An exposed tryptophan juts from a helix of the target, a SnoaL-like polyketide cyclase from Micromonosporaceae, near a set of strands and loops. A 73-residue minibinder lays two helices across this site. Structures and outcomes here are computed, so every verdict on binding is a prediction drawn from a modeled interface.

Target sequence: MGIEDNKAIVKRAYLEGLNRRDMSIIRECFAPNYVNYFPAGEGEVHGIDDFTTVLKQFLDAFTDLTFTVEDLFAEGDKVVLRWSARGIHTGDYRGIPPTTVVPATGREISFSATDIYHVSNGQIIEEWNTMDGWDILHQMGIVRSNAHAAS

Starting binder: MTPREIFRMLREKFRRQVRYARELPDPDEILKGIGFVYGKLFEALRRIGVDDEEVREAIREAKAIYEEAKRRM

Predicted starting complex, target first:
Amino acid sequence: MGIEDNKAIVKRAYLEGLNRRDMSIIRECFAPNYVNYFPAGEGEVHGIDDFTTVLKQFLDAFTDLTFTVEDLFAEGDKVVLRWSARGIHTGDYRGIPPTTVVPATGREISFSATDIYHVSNGQIIEEWNTMDGWDILHQMGIVRSNAHAAS
Amino acid sequence: MTPREIFRMLREKFRRQVRYARELPDPDEILKGIGFVYGKLFEALRRIGVDDEEVREAIREAKAIYEEAKRRM
Repeated sequence: MGIEDNKAIVKRAYLEGLNRRDMSIIRECFAPNYVNYFPAGEGEVHGIDDFTTVLKQFLDAFTDLTFTVEDLFAEGDKVVLRWSARGIHTGDYRGIPPTTVVPATGREISFSATDIYHVSNGQIIEEWNTMDGWDILHQMGIVRSNAHAAS
Repeated sequence: MTPREIFRMLREKFRRQVRYARELPDPDEILKGIGFVYGKLFEALRRIGVDDEEVREAIREAKAIYEEAKRRM
């Protein structure tokens, strides 16, 4: 598959999958044995079944959560995506991967990440994720010491 | 944003997350994750065309964080 096809798969996962909360699109875009790597500790999400479970829980914490594709680049079998998201915190936030539970605050939450996707045979097989869980918690009113990761 | 601007934003974020992780009581698993993910990110940006000494230094920093943390675990 070419670079433009790989970019289209990642874009579709966000614009059709995440924005429409359509897990069938997510299952089309991601490989069955997909792995998502997070920098914020021990969390890896292995397999599409576990991923769709935790993704649905993450999305259910928000009303009107909307993802925007800000920058999209590719080389070989890797896609780099910068995205932003905005939504209202109206349900239990558990994180992705899940770590803690924050009940609805009613606050508008905005966040972004730059991620790498490894695409093979028309599906995402690996993802390296930079979503900052501490920034999200800080916006929800969870206060930390002066070592805050939030910008 | 240009890939160069994205790189600089990510390097700043990387350094903040390393500083934060070092304040934790058990930092090494988190530092390993930070080094791994950001190392892959900087390598991908280099391949896309952001390839100079600044980017190569960032890759080396991320790999050092990963390796140091792994050795201590």

Every mutation is made in the binder, and each trial is compared with the running best, initially the starting design.

The binder's Val37, in its second helix, rests against the target's Tyr37, Pro39 and Trp128. What does V37S do?

It is expected to hurt. Serine makes a hydrogen bond to the backbone of target Phe38 but gives up valine's three contacts, probably a poor trade among these rings.

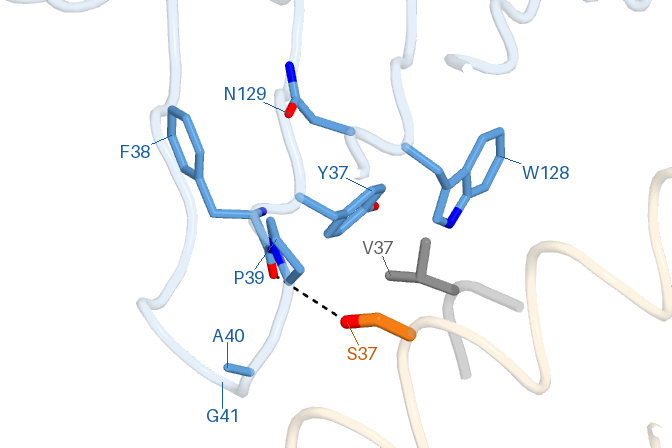
V37S is shown near target Tyr37, Pro39 and Trp128, with the old side chain gray, the new one orange and target residues blue. Throughout, dashed lines are the polar contacts of just the one model drawn; a bond that most other predictions lack is treated as absent in the text.

Leu45, also in the binder's second helix, has no lasting contact with the target. How does L45D fare?

The change is expected to hurt badly, and the binder cannot be placed reliably. Interface contacts do not explain this. Aspartate may disturb the binder's own packing or weaken its helix.

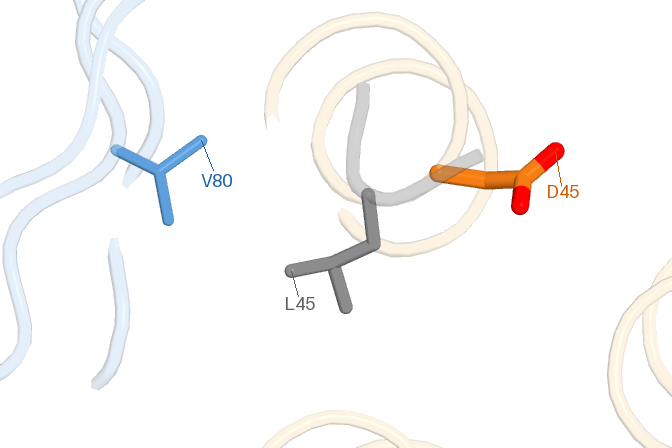
L45D is overlaid on the earlier design's pose near target Val80.

Binder Gly33, in the same helix, only grazes the target's loop at Pro39. What follows from G33V?

Valine is expected to hurt. It does settle against Pro39, but binder Ile30 loses target Gly41 and binder Ile48 loses target Val80, while new contacts form elsewhere. A side chain branched so near the backbone may shift the helix.

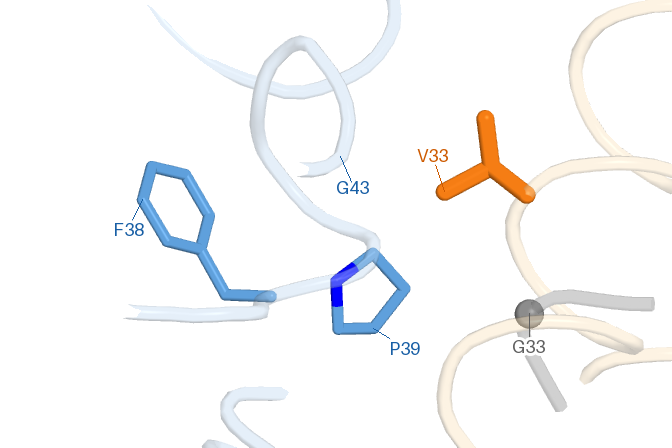
G33V is shown with target Phe38, Pro39 and Gly43.

Further along that helix, binder Leu41 lies on the target's Thr114, Ile116 and Thr130. What is the effect of L41Y?

This trial is expected to hurt greatly, and it yields no trustworthy arrangement of the complex. Leucine likely fills a snug space with little room for a rigid ring and its hydroxyl.

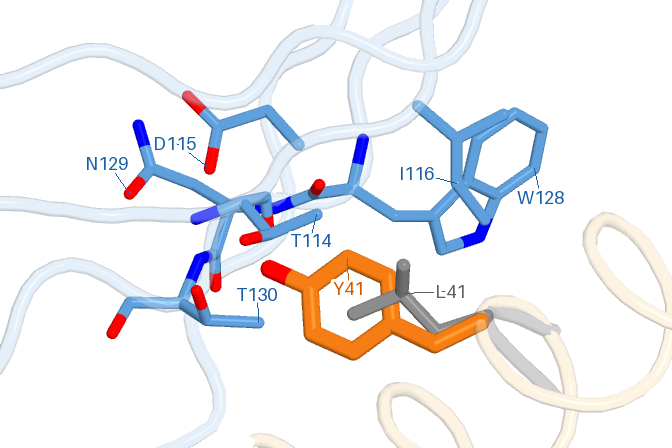
L41Y is superimposed on the earlier pose beside target Thr114, Ile116 and Thr130.

In the binder's first helix, Ile6 leans on the target's Asp71 and Phe73. How does I6R turn out?

Arginine is expected to hurt severely, leaving the binder's position uncertain. Although Asp71 offers an opposite charge, compact nonpolar packing against Phe73 seems to matter more.

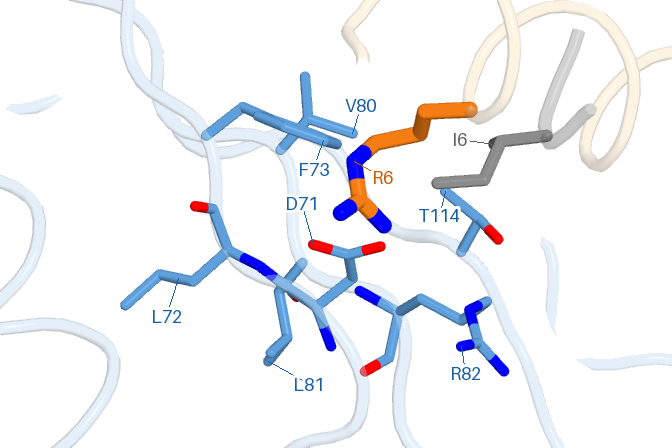
I6R is shown near target Asp71, Phe73 and Arg82.

Binder Val37 still meets the target's Tyr37, Pro39 and Trp128. What happens with V37Q?

The mutation is expected to hurt a great deal, and no dependable pose emerges. With both a short and a longer polar side chain falling behind valine, this spot appears to prefer a nonpolar one.

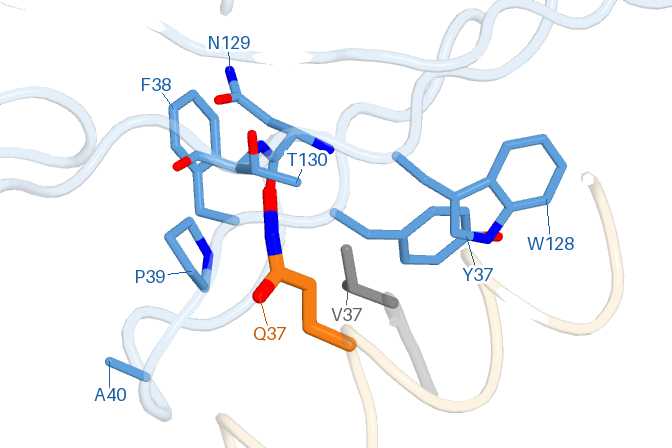
V37Q is shown among target Tyr37, Pro39 and Trp128.

In the first helix, binder Gln17 brushes the target's Pro39 and Asp132, while binder Tyr20 rests on the exposed tryptophan, Trp134. What do Q17M and Y20R do together?

The pair is expected to help greatly, and both mutations enter the running best. Met17 lies against Trp134, and Arg20 keeps the tryptophan contact while forming a salt bridge to Asp132. Covering the ring and pairing the nearby charge plausibly both contribute, but neither mutation is tested alone.

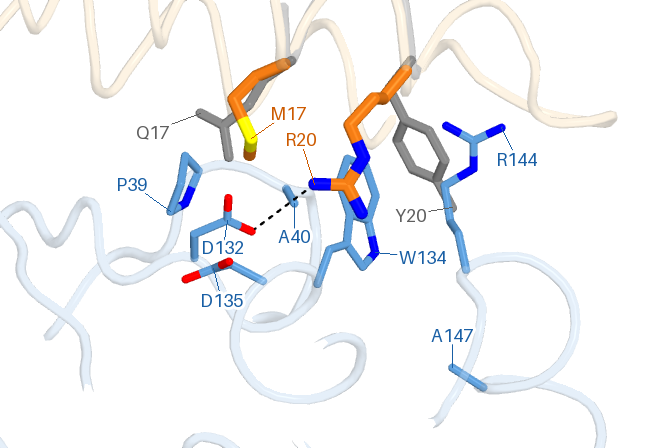
Q17M and Y20R are shown with target Pro39, Asp132 and Trp134.

Binder Gly33 remains just within reach of target Pro39. What comes of G33R?

This one is expected to help and is carried forward. Arginine lies along the target's Pro39, Glu42 and Gly43, donating hydrogen bonds to the backbone of Gly41 and Glu42. Unlike valine, it is flexible and has a polar tip, which probably suits the loop's exposed backbone.

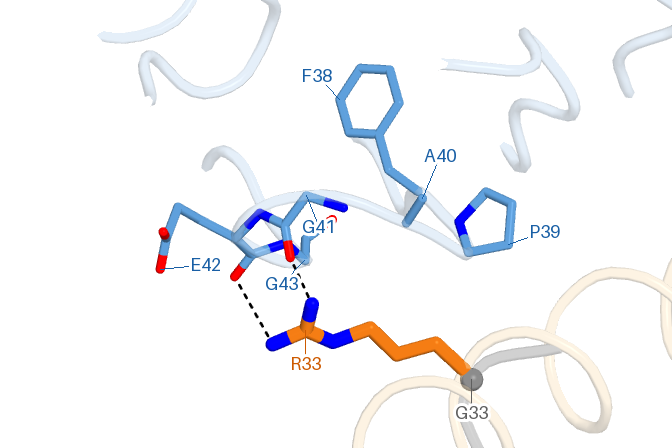
G33R is shown beside the target loop from Phe38 to Gly43.

Phe36, in the binder's second helix, sits against the target's Tyr37 and Trp128. Where does F36L lead?

Leucine is expected to hurt substantially. It holds no steady contact with the target, and binder Val37 and Arg33 lose their contacts with target Tyr37 and Glu42, respectively. A flat ring likely meets the two aromatic residues in a way that leucine cannot.

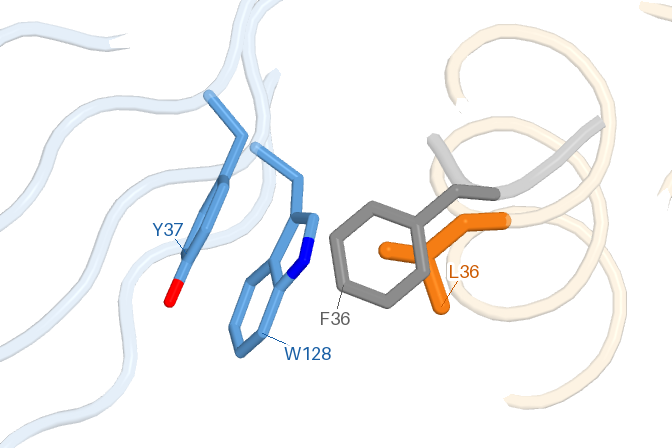
F36L is shown with target Tyr37 and Trp128.

Binder Lys13, in the first helix, hydrogen bonds to the backbone of target Thr130, and binder Arg20 lies on target Trp134. How do K13R and R20I fare?

Together they are expected to hurt. Arg13 keeps the Thr130 bond and adds bonds to target Ser112, Ile20 still touches Trp134, and binder Arg16 pairs with target Asp132. These contacts do not explain the decline, and the blame cannot be assigned to either mutation.

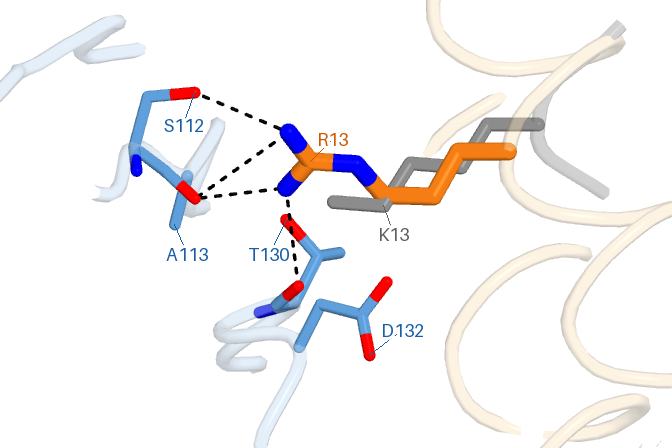
K13R is shown near target Ser112, Thr130 and Asp132.

In the second helix, binder Tyr38 contacts the target's Thr130. What does removing its hydroxyl with Y38F do?

The swap is expected to help, and it joins the running best. Phenylalanine keeps the Thr130 contact, while binder Met9, Lys13 and Met17 gain contacts with target Arg82, Ser112 and Asp132, respectively. The hydroxyl had no bonding partner on the target, so shedding it may let the helices settle better.

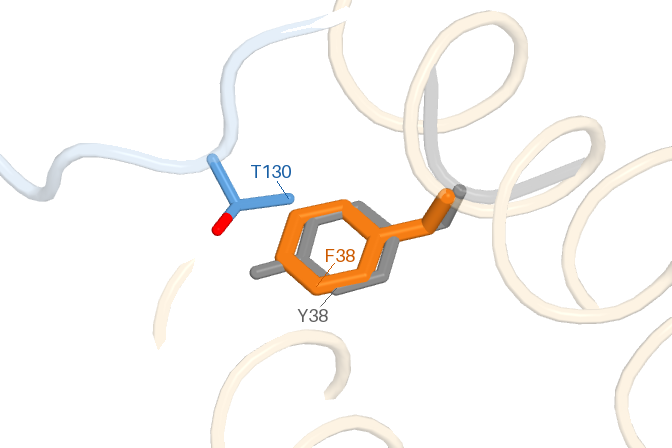
Y38F is shown beside target Thr130.

Ile30, early in the binder's second helix, makes only a glancing contact with target Pro39. What is the result of I30A?

Alanine is expected to hurt, even though it and binder Ile34 now touch target Trp134. The new contacts do not account for that. Isoleucine's bulk may support the binder's own shape.

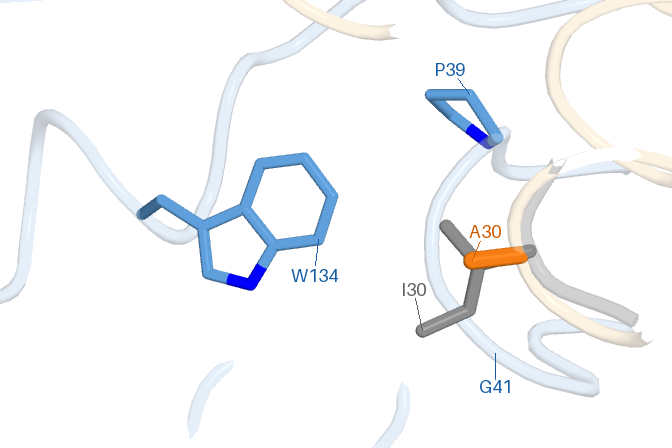
I30A is shown with target Pro39, Gly41 and Trp134.

Binder Leu10, in the first helix, rests on target Thr114, and binder Arg20 engages the target's Asp132 and Trp134. What happens with L10W and R20W?

The combination is expected to hurt heavily. Trp10 spreads over the target's Ala113, Thr114 and Thr130, while Trp20 touches Trp134 without a salt bridge. The three contacts gained with Y38F also vanish. Crowding, the lost charge or both could be responsible.

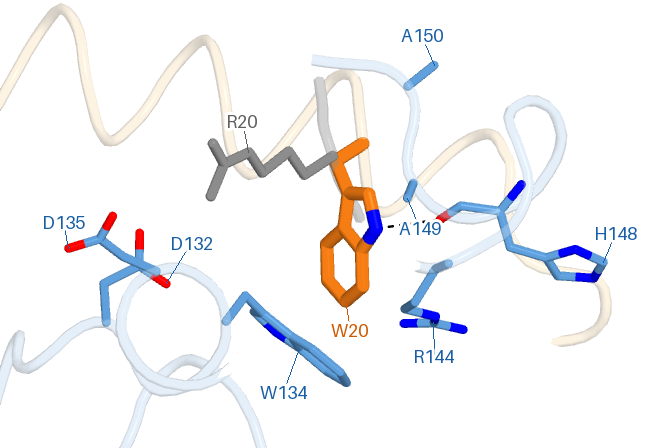
R20W is shown near target Asp132, Trp134 and Arg144.

Binder Lys13 bonds to the backbone of the target's Ser112 and Thr130, while binder Arg47, in the second helix, scarcely reaches target Glu75. How do K13E and R47K turn out?

They are expected to hurt sharply. Glu13 loses both hydrogen bonds, and Lys47 stays as peripheral as arginine was. Glutamate cannot donate to backbone carbonyls and brings negative charge near target Asp132, making it the likelier cause, though it is not tested alone.

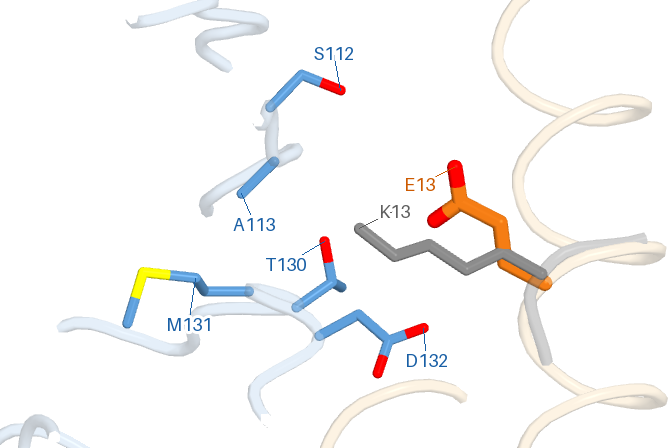
K13E is shown with target Ser112, Thr130 and Asp132.

Leu24, in the loop after the binder's first helix, touches target Trp134. What does L24A do?

It is expected to make little difference and is not kept. Alanine no longer reaches the tryptophan, suggesting that this outlying contact contributes little.

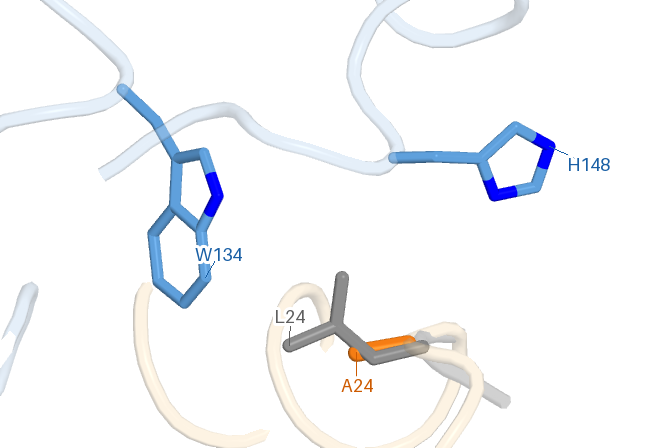
L24A is shown near target Trp134 and His148.

Binder Ile30 skims target Pro39, and binder Arg33 runs along the same loop, bonding to Gly41 and Glu42. What follows from I30V and R33N?

Predicted binding stays about level, so the running best is unchanged. Val30 remains at the fringe, while Asn33 keeps the Pro39 contact and the backbone bond to Gly41. A shorter hydrogen bond donor may be enough at this loop.

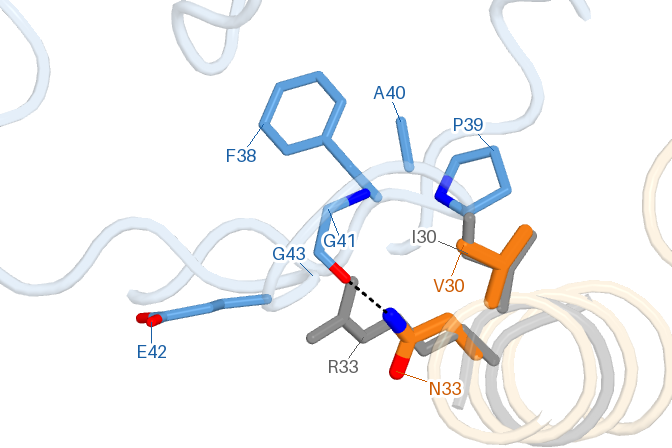
I30V and R33N are shown beside target Pro39, Gly41 and Glu42.

Binder Met17 lies on the target's Pro39 and Asp132, and binder Phe36 on its Tyr37 and Trp128. How do M17L and F36H fare?

The pair is expected neither to help nor to hurt, and is not adopted. Leu17 touches Asp132 and Trp134, while His36 keeps both aromatic contacts and adds a hydrogen bond to Trp128. Set beside F36L, this suggests that a ring matters more at binder position 36 than a purely nonpolar side chain.

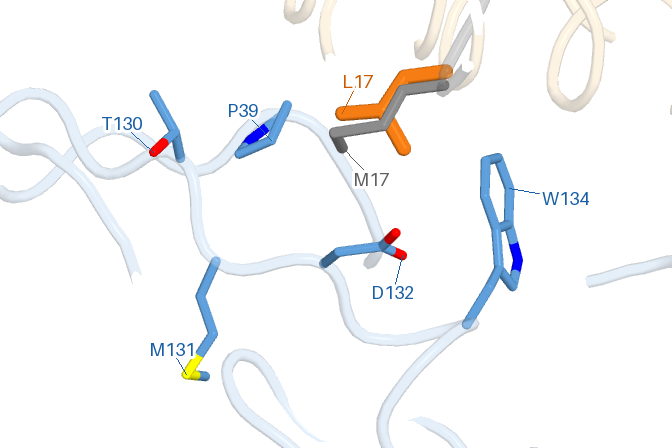
M17L is shown with target Pro39, Asp132 and Trp134.

The overall best design carries Q17M, Y20R, G33R and Y38F. It has a confidently modeled interface and is predicted to bind far better than the starting design.

Final binder: MTPREIFRMLREKFRRMVRRARELPDPDEILKRIGFVFGKLFEALRRIGVDDEEVREAIREAKAIYEEAKRRM

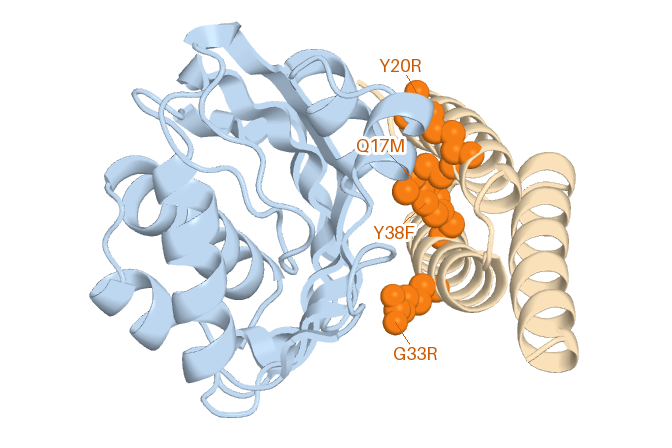
The final complex is shown with the target pale blue, the binder pale orange and the side chains that differ from the start as orange spheres.

Against this target, the predictions favor compact nonpolar side chains over the strands: binder Ile6 on target Phe73, binder Leu41 on target Thr114, Ile116 and Thr130, and binder Val37 on target Tyr37 and Trp128. Those two aromatics also call for a ring at binder position 36, and target Thr130 is better served by phenylalanine than tyrosine at binder position 38.

Around that core, the predictions favor hydrogen bond donors facing the target's backbone: lysine at binder position 13 for Ser112 and Thr130, and arginine, or possibly asparagine, at position 33 for the Gly41 loop. Near the target's Trp134 and Asp132, they favor a nonpolar residue at binder position 17 together with arginine at 20.

The models argue against the polar replacements tried at binder positions 6 and 37, tyrosine at 41, valine at 33 and leucine at 36. Evidence from paired mutations also cautions against a negative charge at 13 and tryptophans at 10 and 20. Even binder Ile30 and Leu45, with little or no target contact, deserve care, since shrinking the first to alanine or putting aspartate at the second is expected to hurt.